The target was a DUF2846 domain-containing protein from Neisseria, or possibly one domain of it. Its site combined a polar patch, glycine-rich loops and exposed hydrophobic side chains.

Target sequence: MLKTILSTTSILIITACSTTPITVSNGSIVPEHLIYEKNIVKQNDDPSKGNITILRDAGFTGAACSYDITLNNKKIFSIQQNQYLTIALEPGEYFLGASTGGGLCPNTQLTQDVNLKAGENREYRISISSNFQHMFTRQK

The starting design, a helical minibinder of 72 residues: DDFDHMNYQLRQGLRNAQRGVRQYRHARGEVRRQMRQLLRLQAANALYKYRRYGSEVAREAYRYLRRALRQL

Predicted starting complex, target first:
């Protein structure tokens, strides 16, 4: 009985410190002033291109961090908590990066090698664990 | 420029850190310990950016985070 109560309390403590995933339906689109390469933002469906959606978790553990998103080492937009953006690109090979150097967070560099195909819809999630580890993971 | 970009992100970071301290000011146990550790990491980062780049926004953030740690 005491073990069950402690286990429930521990679960609540862990979830309070980790970040929470969003969807495009409940998150906010990255505001225009944080988009540096406006020409690659998805405007309409184009079956000749592939789509990459980047979604950044909500939650206070990461709230003071700003991520700069890079494509082939070029900064394309910055993303705050609870935000998402979809970009549309020609098929091909890309280095997709996330840097935490903005805000009140140490600079780390997280990367994904992307072989993007026409008509493909990829999703990547930025999250922070209860141990303050920044993660950049493919969801789809 | 890059300095203005850094300072904009630092102001947003400070604003969000202040919001977090307000939200978690009554936290206890492991949540409180993790919040304090987060604030220590943020303070160290703010001090680094002040010393490395001369950002007054970073100095403001550092001073706030040190004060918050004393009160939490």

All structures and effects of edits described here were computed, not measured.

Round 1 changed the binder's asparagine 45 to aspartate. Put simply, this made the binder stick less tightly in the prediction. Either side chain, on helix 2, packed against the target's Leu104 and Cys105 and hydrogen-bonded to the Cys105 backbone. Elsewhere, binder Ala61 gained packing on Leu104, while binder His5 lost its hydrogen bond to target Lys75. A negative charge may have been costly beside this hydrophobic stretch of loop.

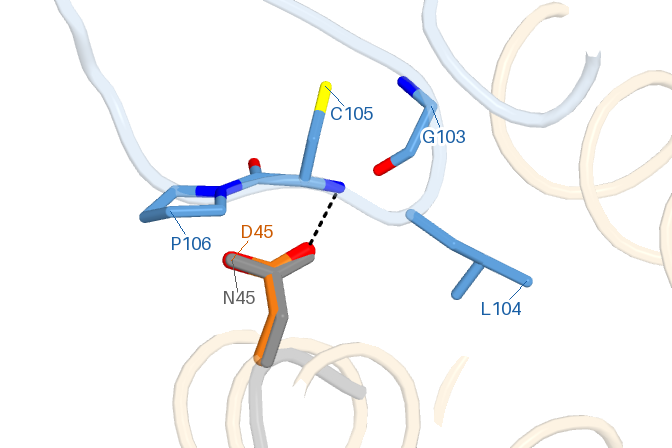
Asparagine 45 to aspartate, with the old side chain gray, the new one orange and target residues Gly103 to Pro106 blue. Here and below, any dashes link polar atoms that lie close in one sampled model; the text goes by what most predictions agree on, which may be fewer bonds.

Round 2 combined tyrosine 8 to phenylalanine with glycine 13 to leucine, both on helix 1. The predicted consequence was greatly weakened binding. Tyr8 had hydrogen-bonded to the target's His33, and Gly13 had just grazed its Ala64 and Leu104. The variant could not be placed reliably, so either the missing hydroxyl or the added bulk could have been responsible.

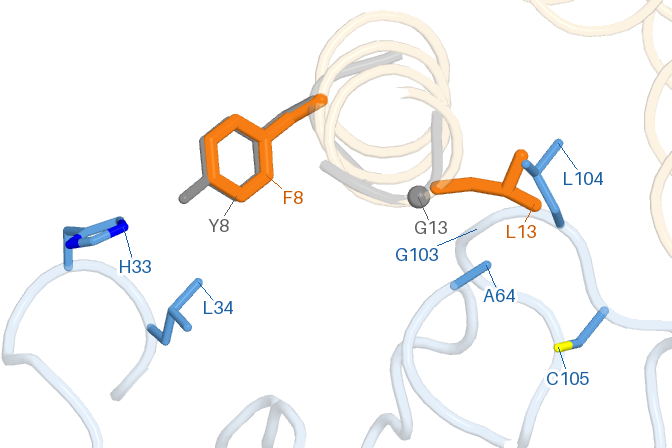
Tyrosine 8 to phenylalanine and glycine 13 to leucine, laid onto the earlier pose near target His33, Ala64 and Leu104.

Round 3 changed leucine 65 to lysine. Seemingly, the variant's predicted affinity was far lower than that of the running best. Leu65, on helix 3, had only brushed the target's Leu104, and no dependable complex emerged. So slight a contact explained little, although the leucine may have supported the binder's own fold.

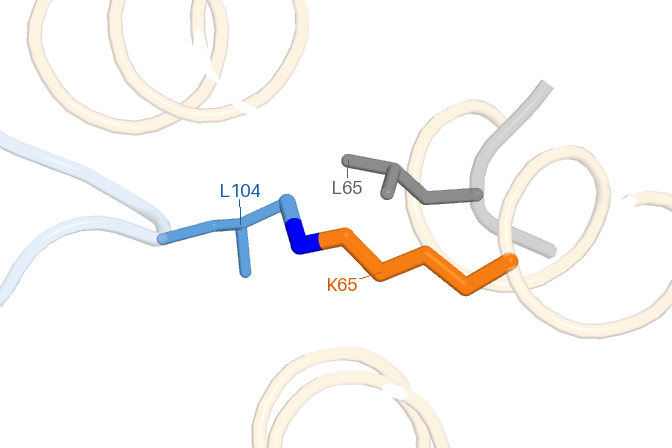
Leucine 65 to lysine, with target Leu104.

Round 4 changed glutamine 9 to arginine, and in its presence modelled binding appeared greatly diminished. Gln9, on helix 1, had hydrogen-bonded to the target's Ser66 and Asp68 and packed on Ser66 and Gly102. Arginine kept the packing, formed a salt bridge with Asp68 and hydrogen-bonded to target Ser78, but brought its positive charge close to target Lys75. Binder His5 also lost its hydrogen bonds to Asp68 and Lys75. The longer side chain probably disrupted more of this polar network than its salt bridge repaid.

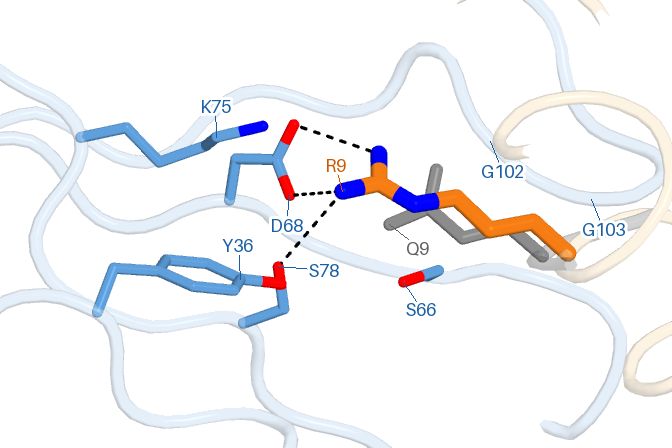
Glutamine 9 to arginine, with target Ser66, Asp68, Lys75 and Ser78.

Round 5 assessed asparagine 16 to leucine, whose predicted binding was much weaker than that of the running best. Asn16, on helix 1, had packed on the target's Ala63 and hydrogen-bonded to its backbone. Leucine kept only the packing. Its branched, nonpolar side chain may have been an awkward fit so close to the target's backbone.

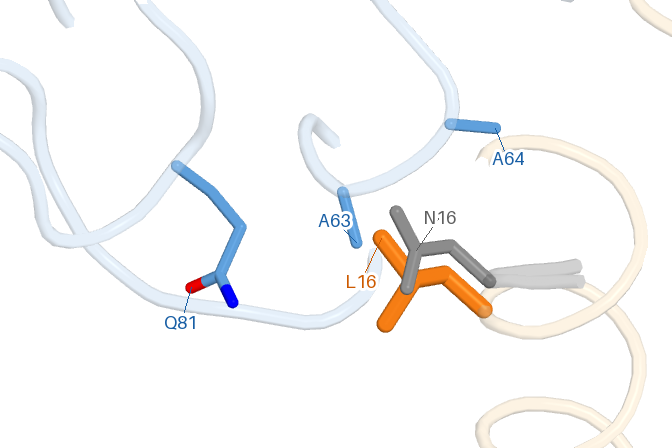
Asparagine 16 to leucine, with target Ala63, Ala64 and Gln81.

As for round 6, histidine 5 to tyrosine with glutamate 30 to arginine, the binder ended up binding worse in the prediction. On helix 1, His5 had hydrogen-bonded to the target's Asp68 and Lys75, whereas tyrosine bonded to its Tyr36 instead. Position 30, on helix 2, made no lasting target contact with either side chain. That pointed toward position 5, though the pair could not establish it.

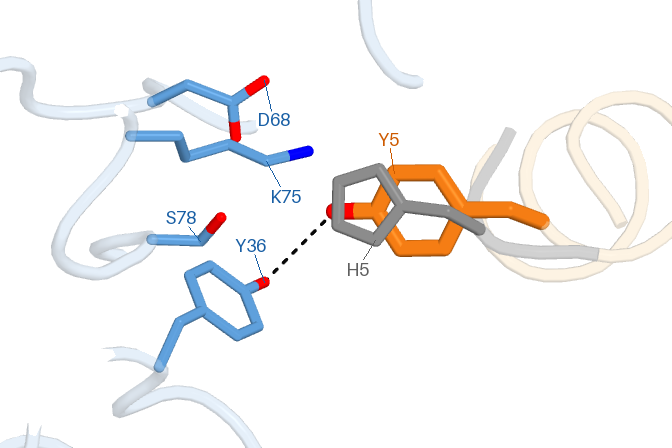
Histidine 5 to tyrosine, with target Tyr36, Asp68 and Lys75.

Round 7 paired alanine 46 to lysine with leucine 65 to alanine. Put simply, the binder was predicted to stick far less tightly. Both original residues, on helices 2 and 3, had lain at the fringe of the target's Leu104, and the variant's placement was uncertain. Crowding at position 46 and lost support at position 65 were both plausible causes.

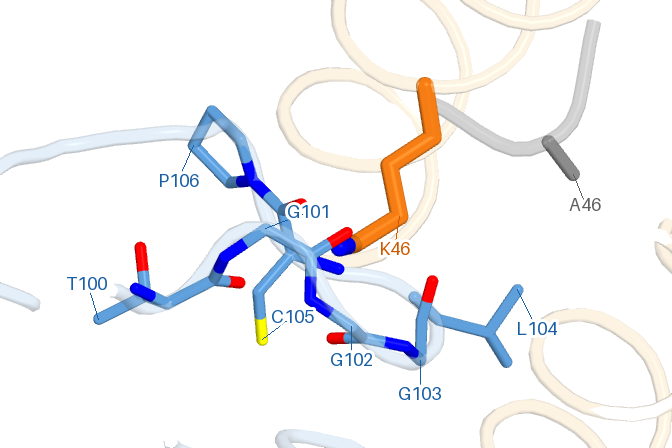
Alanine 46 to lysine, laid onto the earlier pose beside target Thr100 to Pro106.

Round 8 combined histidine 5 to aspartate with leucine 38 to aspartate. The computed consequence was weakened binding. Asp5 held no stable contact, perhaps because the target's Asp68 repelled it. On helix 2, Asp38 kept the leucine's packing on target Thr61 and Phe132, added Phe60 and hydrogen-bonded to the Gly62 backbone. Binder Val21 and Tyr24 gained contacts with target Phe60 and Gly59, respectively, but binder Tyr8 lost target His33 and binder Gln9 lost target Ser66. Gains at one end of the site apparently failed to offset losses at the other.

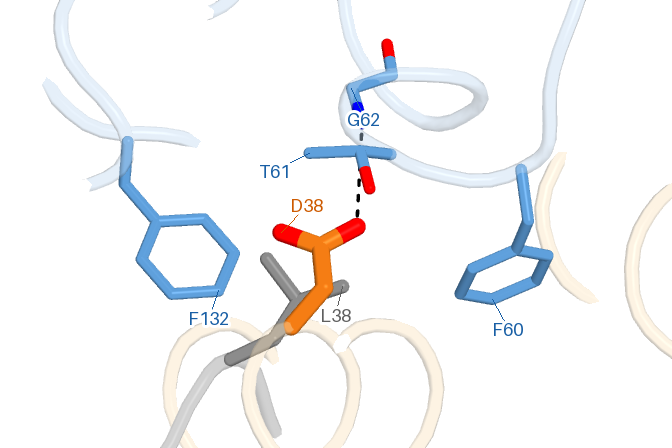
Leucine 38 to aspartate, with target Phe60, Thr61, Gly62 and Phe132.

Round 9 joined histidine 5 to tyrosine with glycine 20 to histidine. Predicted affinity seemed far lower than that of the running best. Tyr5 again traded the target's Asp68 and Lys75 for Tyr36. Further along helix 1, where glycine had scarcely reached target Phe60, His20 packed on Phe60 and Ala63 and hydrogen-bonded to the Phe60 backbone. However, binder Tyr8 lost its bond to target His33, and binder Gln9 lost its bond to target Asp68 and its packing on Ser66. Either edit might have displaced the helix.

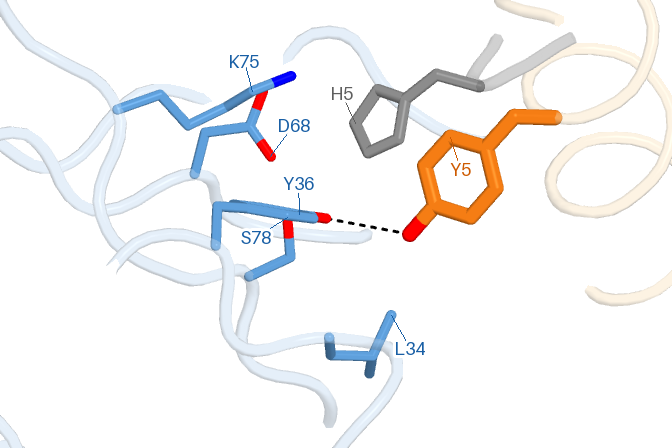
Histidine 5 to tyrosine, with target Leu34, Tyr36, Asp68 and Lys75.

Round 10 changed tyrosine 8 to glutamine, and in its presence computed binding appeared diminished. The hydrogen bond to the target's His33 vanished with nothing steady in its place, and binder Leu10 stopped packing on target Gly103. Glutamine can form hydrogen bonds, but it probably lacked the reach and rigidity of the tyrosine.

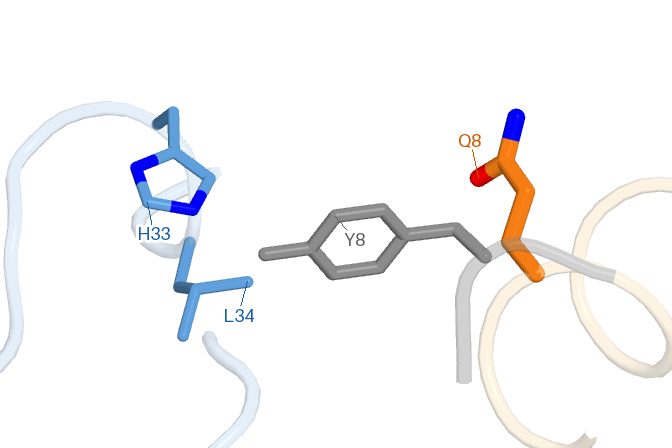
Tyrosine 8 to glutamine, with target His33 and Leu34.

Round 11 assessed leucine 41 to lysine, whose predicted binding was stronger than that of the running best. Both side chains, on helix 2, packed on the target's Phe132, so the contacts did not explain the gain. Lysine can lay its hydrocarbon stem against a ring while leaving its charge in water, which may have suited this spot. The variant became the running best, and Lys41 was carried forward.

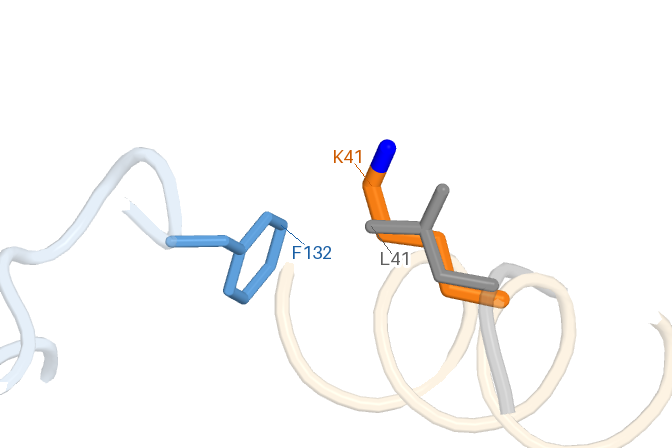
Leucine 41 to lysine, with target Phe132.

As for round 12, glutamine 9 to tyrosine with methionine 35 to tyrosine, the binder was predicted to bind much worse. Tyr9 still packed on the target's Ser66 and Gly102 and added Leu34 and Gln80, but it hydrogen-bonded to Tyr36 and Ser78 in place of Ser66 and Asp68. On helix 2, Tyr35 packed on target Phe60 as methionine had. The binder also lost the His5 bond to target Asp68, the Leu38 packing on Phe60 and the Lys49 bond to the target's Gly101 backbone. Bulk at position 9 may again have disturbed the polar network, though Tyr35 could have contributed.

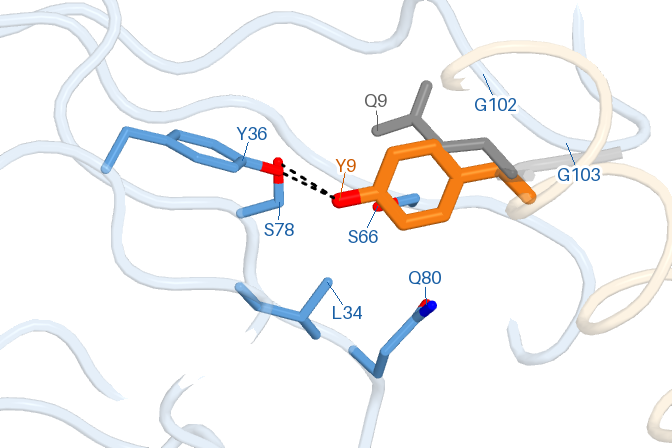
Glutamine 9 to tyrosine, with target Leu34, Tyr36, Ser66 and Ser78.

Round 13 combined glutamine 9 to arginine with glycine 13 to alanine. Put simply, the binder was expected to stick far less tightly. No trustworthy arrangement was found, leaving no new contacts to interpret. Arginine had already been costly alone, so the result said little about alanine beside the target's Ala64 and Leu104.

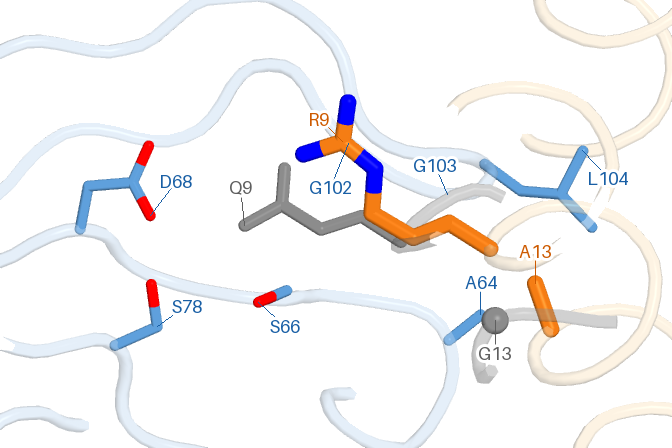
Glutamine 9 to arginine and glycine 13 to alanine, with target Ala64, Ser66, Asp68 and Leu104.

Round 14 paired asparagine 16 to alanine with glutamate 30 to arginine. The predicted consequence was strengthened binding. Ala16 gave up the hydrogen bond to the target's Ala63 backbone but packed on both Ala63 and Ala64, while Arg30 had no regular target partner. Leucine had lost the same bond and fared badly, which suggested that size mattered more here than the bond. Neither edit was tested alone, and both were carried forward in the new running best.

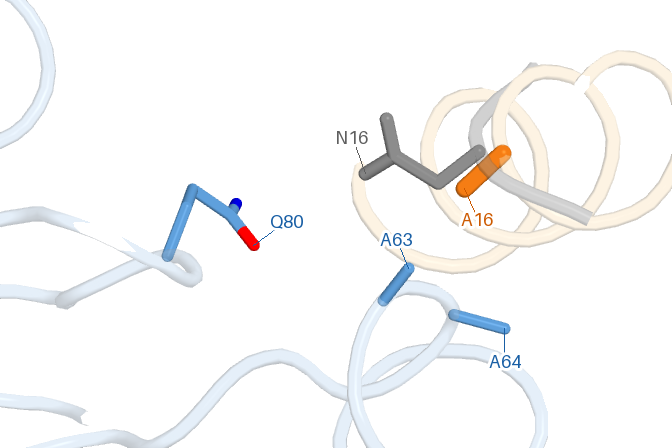
Asparagine 16 to alanine, with target Ala63, Ala64 and Gln80.

Round 15 changed arginine 30 to isoleucine. Seemingly, predicted affinity was about the same as that of the running best. Neither residue engaged the target steadily, so a positive charge here looked dispensable. The running best kept Arg30.

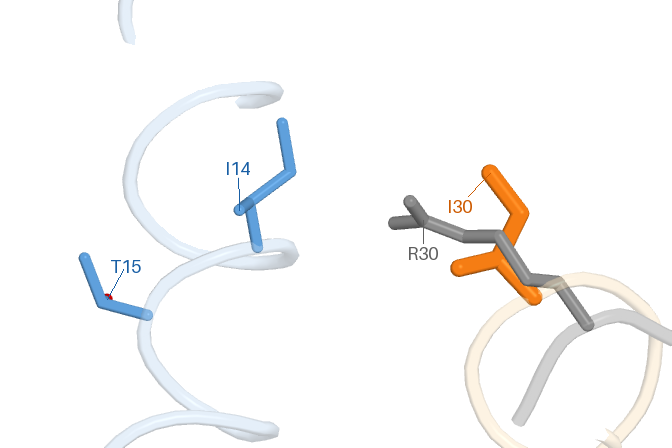
Arginine 30 to isoleucine, with target Ile14 and Thr15.

Round 16 combined histidine 5 to lysine with arginine 30 to glutamate, and in their presence modelled binding appeared greatly diminished. Lys5 lacked the histidine's hydrogen bonds and sat near the like charge of target Lys75. Binder Tyr8 lost its bond to target His33, and binder Gln9 lost its Asp68 bond and Ser66 packing. Glu30 made no sustained contact, leaving Lys5 the likelier, though unproven, cause.

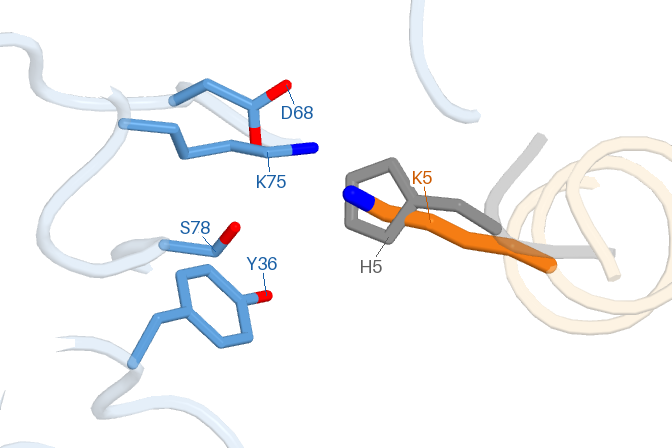
Histidine 5 to lysine, with target Tyr36, Asp68 and Lys75.

Round 17 assessed histidine 5 to tyrosine alone, and its predicted binding was much weaker than that of the running best. Tyrosine merely skimmed the target's Tyr36, Asp68, Lys75 and Ser78, while binder Tyr8 and Gln9 lost their bonds to target His33 and Asp68, respectively. Histidine, compact and able both to donate and to accept hydrogen bonds, probably suited the oppositely charged Asp68 and Lys75 and steadied this end of helix 1.

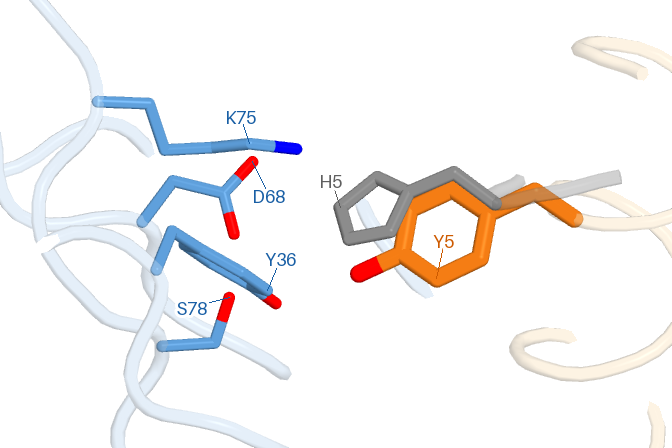
Histidine 5 to tyrosine, with target Tyr36, Asp68, Lys75 and Ser78.

The overall best came from round 14 and carried leucine 41 to lysine, asparagine 16 to alanine and glutamate 30 to arginine. Its interface was modelled with confidence, and it was predicted to bind better than the start.

Final sequence: DDFDHMNYQLRQGLRAAQRGVRQYRHARGRVRRQMRQLLRKQAANALYKYRRYGSEVAREAYRYLRRALRQL

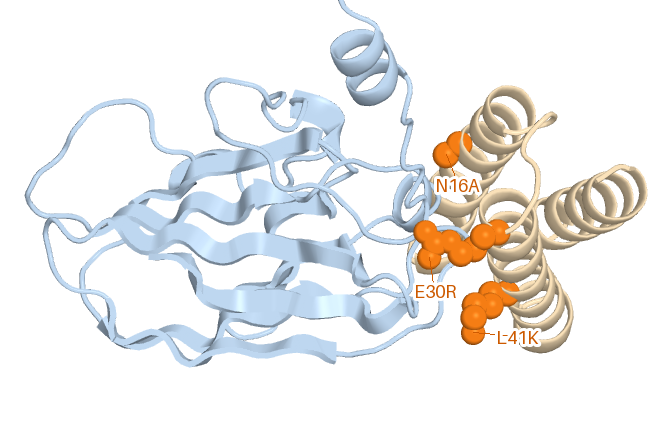
The final complex, with the target pale blue, the binder pale orange and the side chains that differ from the start as orange spheres.

On helix 1, the predictions favored a precise polar fit: histidine at 5 for the target's Asp68 and Lys75, tyrosine at 8 for His33 and Leu34, and glutamine at 9 for Ser66, Asp68 and Gly102. A small residue at 16 appeared to suit the target's Ala63 and Ala64. On helix 2, they favored lysine over leucine at 41 against target Phe132, and neutral asparagine over aspartate at 45 against Leu104 and Cys105.

The best design also covered the target's Phe60 and Phe132 with binder Tyr24, Met35, Gln37 and Leu38, and held its Gly101 to Cys105 loop with Gln42 and Lys49, although none of these was tested alone. Position 30 looked tolerant. The predictions argued against charged or larger residues at 5 and 9, leucine at 16 and replacing Leu65, and more tentatively against enlarging Gly13, Gly20 or Ala46. Above all, they disfavored new contacts that came at the expense of the hydrogen bonds around the target's Asp68.